The target is the endoribonuclease MazF from Bacillaceae.

Target sequence: MTYKAKQGDIIYLDFNPQKGREQRERRPAIIVSNNFFNQLSNLALVCPISNVNSDFPLNVILDKHTKTKGSVLCQHLKSLDLFERNASFIERIPDHLMQEVLNIIHSEF

Starting minibinder sequence: MKTLKEKLGEEGAKKFIDKFIEDIEAANKIKFTEKQKKALAKELSILISVSTEKEFKKIEKAYLANGKEGVEEILKNQ

All structures here are computer models, and every effect on binding is predicted from them rather than measured.

Problem: Binder E43 (helix 3) hydrogen-bonds to target N34, and E55 (helix 4) rests against target L43. What does E43K+E55R do?

Solution: It underperforms the parent sequence badly in silico, yielding no reliable binding pose. Two charge reversals may upset the electrostatics, but their effects cannot be separated.

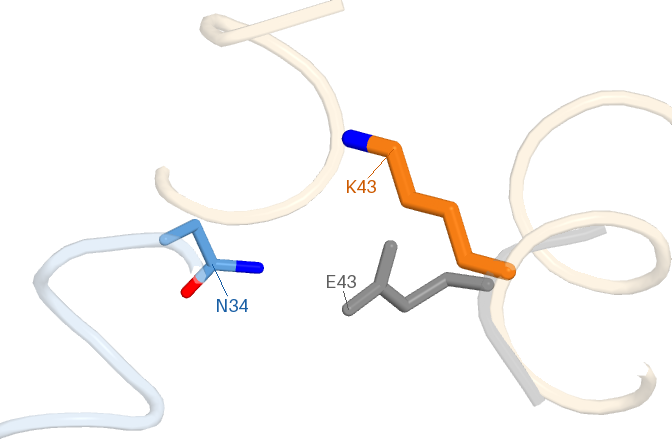
E43K near target N34, overlaid on the earlier pose, with the old side chain gray, the new one orange and target residues blue. Throughout, dashed lines are the polar contacts of just the one model drawn; the text counts only contacts that most of the models share.

Problem: Binder L47 (helix 3) lies against target F37 and L45. How does L47G fare?

Solution: The variant underperforms severely, and the model cannot place it with confidence. Glycine probably leaves a hydrophobic cavity and loosens the helix.

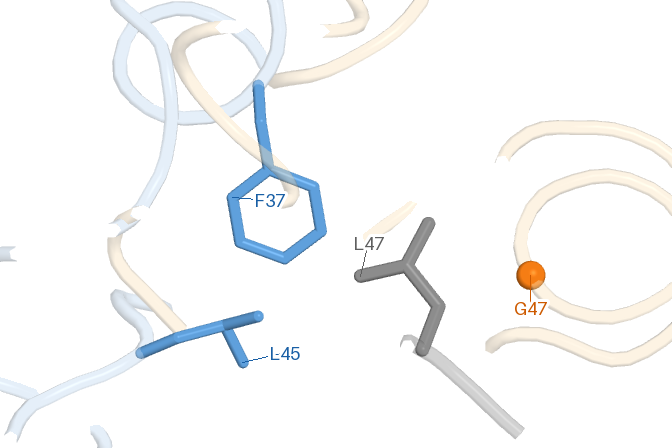
L47G near target F37 and L45, overlaid on the earlier pose.

Problem: The binder's terminal Q78 only grazes target H106. What follows from Q78T?

Solution: Predicted binding is essentially unchanged, and the parent sequence stays. Threonine makes no lasting contact, suggesting that this position contributes little.

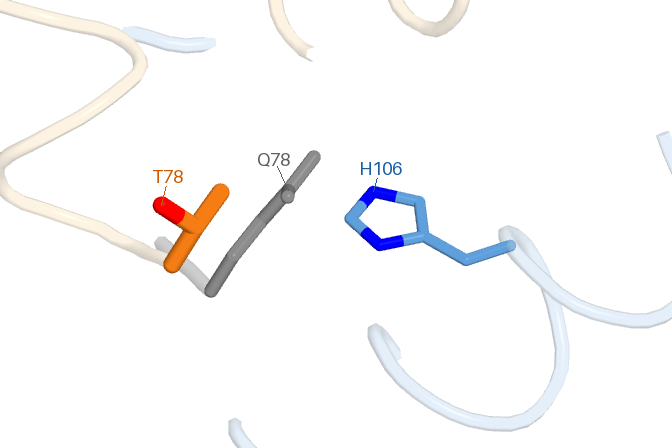
Q78T beside target H106.

Problem: Binder I46 (helix 3) touches target F109, and K58 (helix 4) touches target L43. What about I46F+K58Y?

Solution: The pair underperforms by a wide margin. No dependable pose emerges, perhaps because one or both rings crowd the interface.

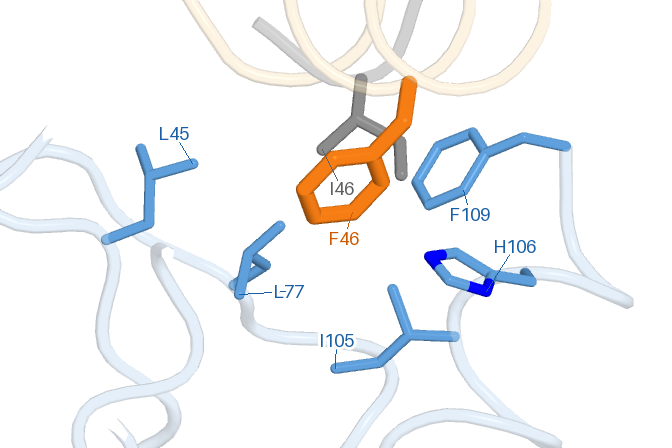
I46F among target L45, L77, I105, H106 and F109.

Problem: Binder K42 (helix 3) contacts target H106 and hydrogen-bonds to the backbone of H106 and F109. Binder E73 (helix 5) meets target N34 and F36. How does K42R+E73L compare?

Solution: It underperforms in silico. R42 still touches H106 but lacks both hydrogen bonds, L73 keeps only F36, and binder E69 leaves F36. The missing bonds are a plausible cause, though neither substitution is tested alone.

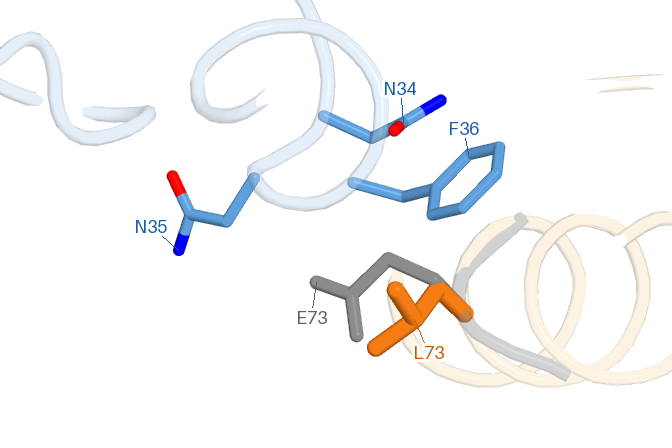
E73L beside target N34, N35 and F36.

Problem: Binder G70 (helix 5) scarcely reaches target F36. What does G70Q bring?

Solution: This variant outperforms the parent sequence and replaces it. Q70 lies against target F36 and F37, probably filling empty space while steadying the helix. Binder Y63 shifts from F36 to F37, I59 leaves target L40, and E43 switches its hydrogen bond from target N34 to H106.

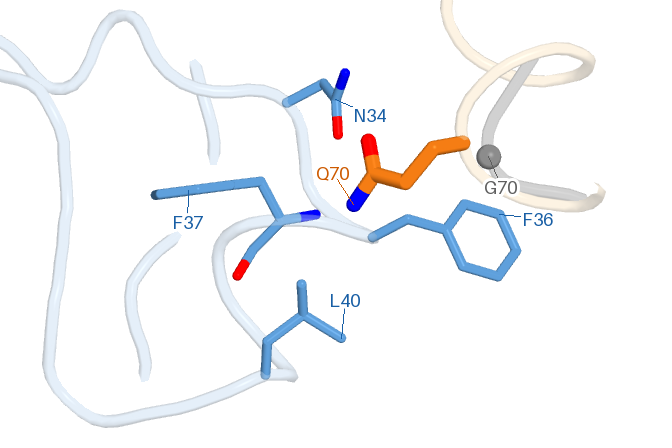
G70Q with target N34, F36, F37 and L40.

Problem: Binder I59 (helix 4) now touches target F37, while Q70 touches F36 and F37. What is the effect of I59L+Q70M?

Solution: Together they underperform. L59 adds target L40, but M70 and binder Y63 both lose F37. Thinner coverage of that ring may be responsible, through either substitution.

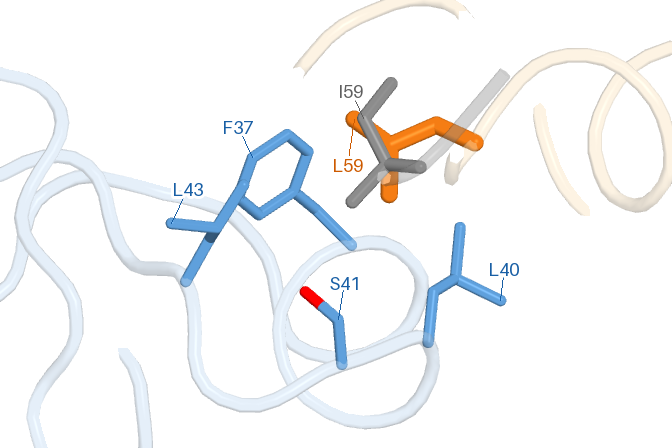
I59L with target F37, L40, S41 and L43.

Problem: Binder E43 hydrogen-bonds to target H106. How does E43L do?

Solution: It underperforms heavily, with no trustworthy pose. Leucine offers neither charge nor a side-chain hydrogen bond, and this site may need polarity.

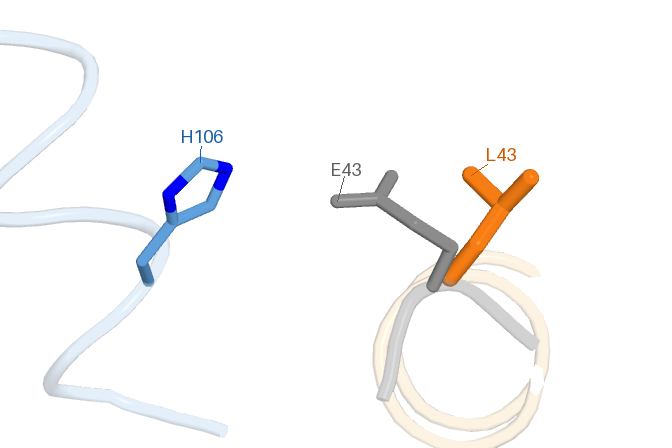
E43L beside target H106.

Problem: Binder K42 still bonds to the backbone of target H106 and F109. What happens with K42Y?

Solution: Tyrosine underperforms lysine in silico. It leans on both residues without those hydrogen bonds, and binder E43 loses its bond to H106. New salt bridges from binder K58 to target D81 and E84 do not compensate. As with arginine, lysine's amino group seems hard to replace.

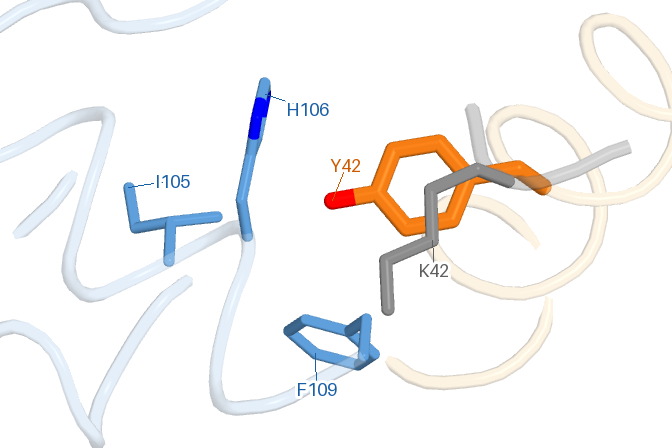
K42Y with target I105, H106 and F109.

Problem: Binder A62 (helix 4) sits against target L40. What does A62I do?

Solution: The result underperforms markedly. I62 reaches target F37 as well as L40, but binder L47 loses F37 and E43 loses its bond to target H106. A rigid, β-branched side chain may displace its neighbours.

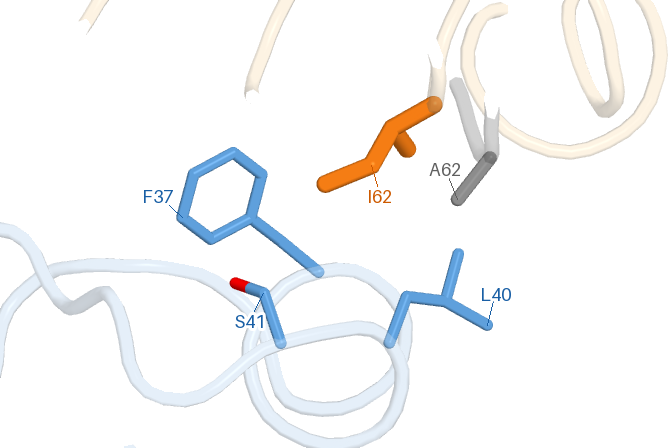
A62I with target F37, L40 and S41.

Problem: Binder I17 (helix 2) has no stable target contact, and N77 (helix 5) just brushes target Q7. How does I17V+N77Q fare?

Solution: The pair outperforms in silico and becomes the parent sequence. Q77 hydrogen-bonds to Q7, binder K58 touches target L43, and V17 stays off the interface. Glutamine's longer reach may help, but an indirect effect of valine remains possible.

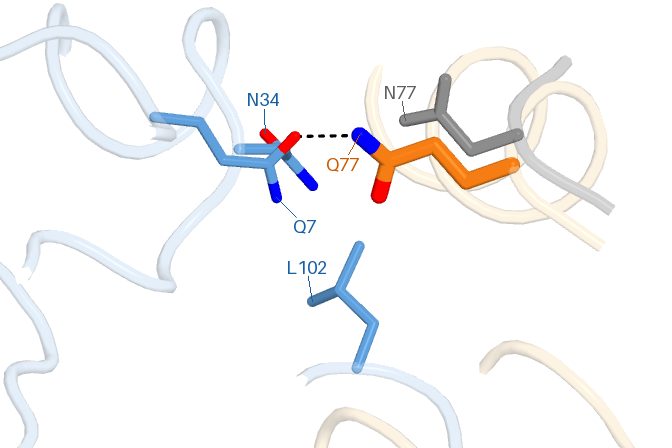
N77Q with target Q7, N34 and L102.

Problem: Binder A62 remains against target L40. What about A62E?

Solution: The variant performs on a par with the parent sequence, which is retained. E62 keeps L40, and binder L47 picks up target L45. Size alone seems not to explain the isoleucine result, since flexible glutamate is accommodated.

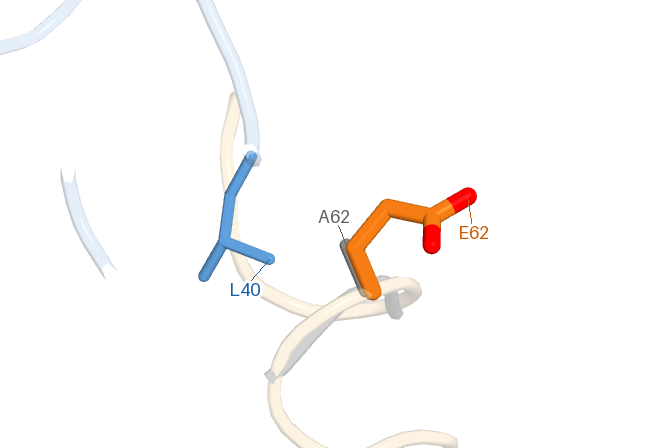
A62E beside target L40.

Problem: With binder E43 bonded to target H106, what does E43N do?

Solution: Asparagine underperforms, though less drastically than leucine did. N43 holds no steady target contact. Polarity alone appears insufficient, so glutamate's length or charge probably matters.

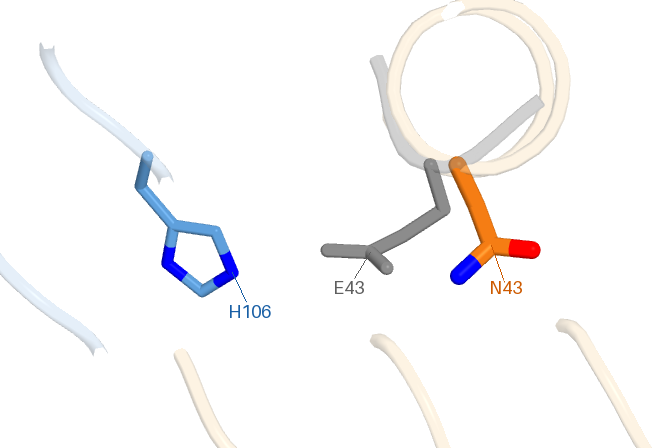
E43N beside target H106.

Problem: Binder S51, in the loop after helix 3, hydrogen-bonds to target S79. How does S51M compare?

Solution: It outperforms the parent sequence and is carried forward. M51 settles against target F37, binder L47 gains target L45, and binder K42 and S49 gain packing with target F109. Added hydrophobic contact apparently outweighs the loss of two hydrogen bonds, serine's and that from binder E43 to target H106.

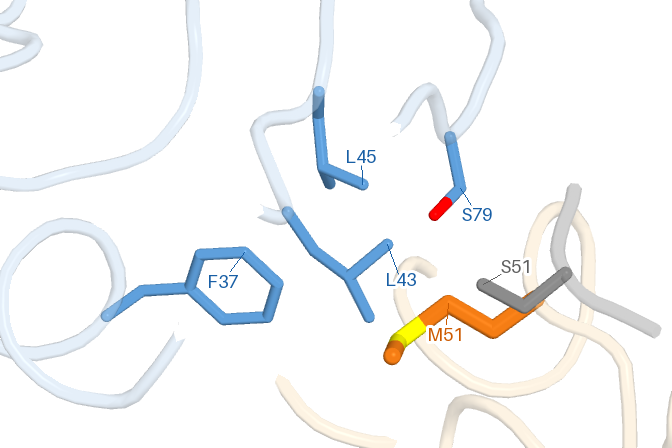
S51M with target F37, L43, L45 and S79.

Problem: Binder I46 lies against target F109. What comes of I46W?

Solution: Tryptophan underperforms by a large margin. It touches target V32, L45, L77, I105 and F109, yet binder K42 loses both backbone hydrogen bonds and its contact with F109. The bulky ring probably forces that anchor away.

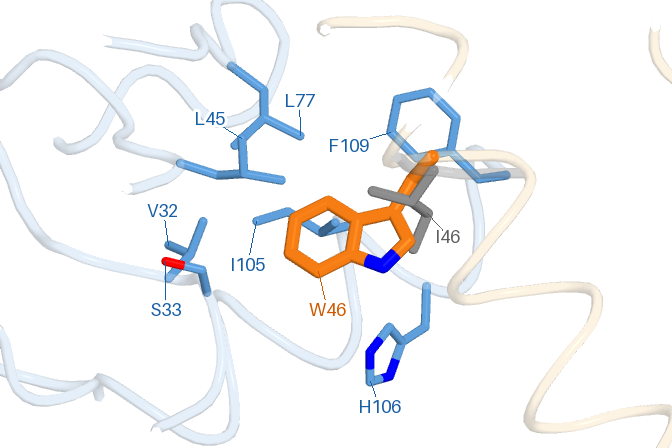
I46W among target V32, S33, L45, L77, I105, H106 and F109.

Problem: Binder E43 now only skims target N34, while E55 touches target L43 and hydrogen-bonds to target S79. What does E43L+E55I do?

Solution: It underperforms sharply in silico, and no convincing pose forms. E43L did the same alone in an earlier parent sequence, so the role of E55I is unresolved. E43's faint contact does not explain this sensitivity.

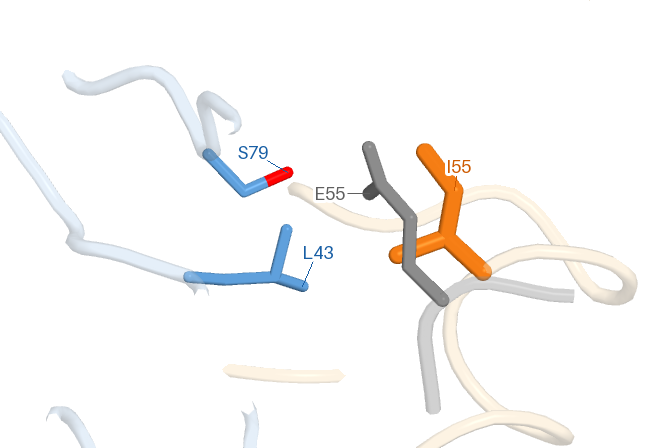
E55I with target L43 and S79.

The best design combines I17V+S51M+G70Q+N77Q and far outperforms the starting sequence in silico, with a confidently modelled interface.

Final sequence: MKTLKEKLGEEGAKKFVDKFIEDIEAANKIKFTEKQKKALAKELSILISVMTEKEFKKIEKAYLANGKEQVEEILKQQ

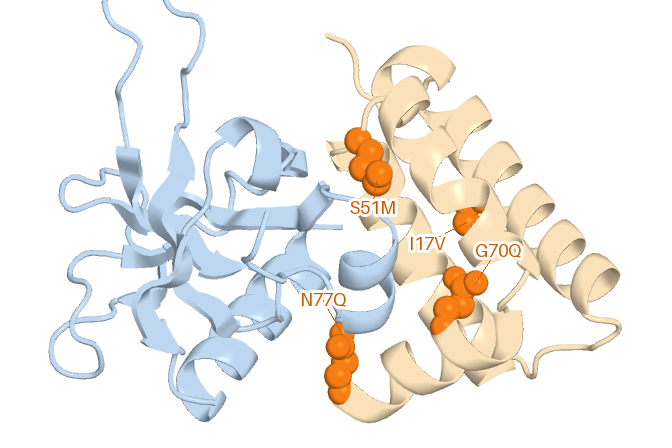
The final complex, with the target pale blue, the binder pale orange and side chains changed from the start as orange spheres.

The predictions favor a binder that covers MazF's hydrophobic surface without crowding it. Binder L47 and M51 supply nonpolar side chains to target F37, while L47 and V50 cover target L45. Binder I59, A62 and Y63 meet target L40, and Y63, N66, Q70 and E73 surround target F36. At the target's C-terminal end, the models prefer isoleucine at binder position 46 against F109, and lysine at 42 bonding to the backbone of H106 and F109.

Glutamate is favored at binder position 43, even though its contacts shift. Binder E55 bonds to target S79 but is never varied alone, and the bond from binder Q77 to target Q7 is not a firm feature of the final model. The predictions argue against glycine at binder position 47, large aromatics at 46, isoleucine at 62 and replacing K42 or E43. Extra contacts appear to help only when the K42 anchor and the packing around target F37 survive.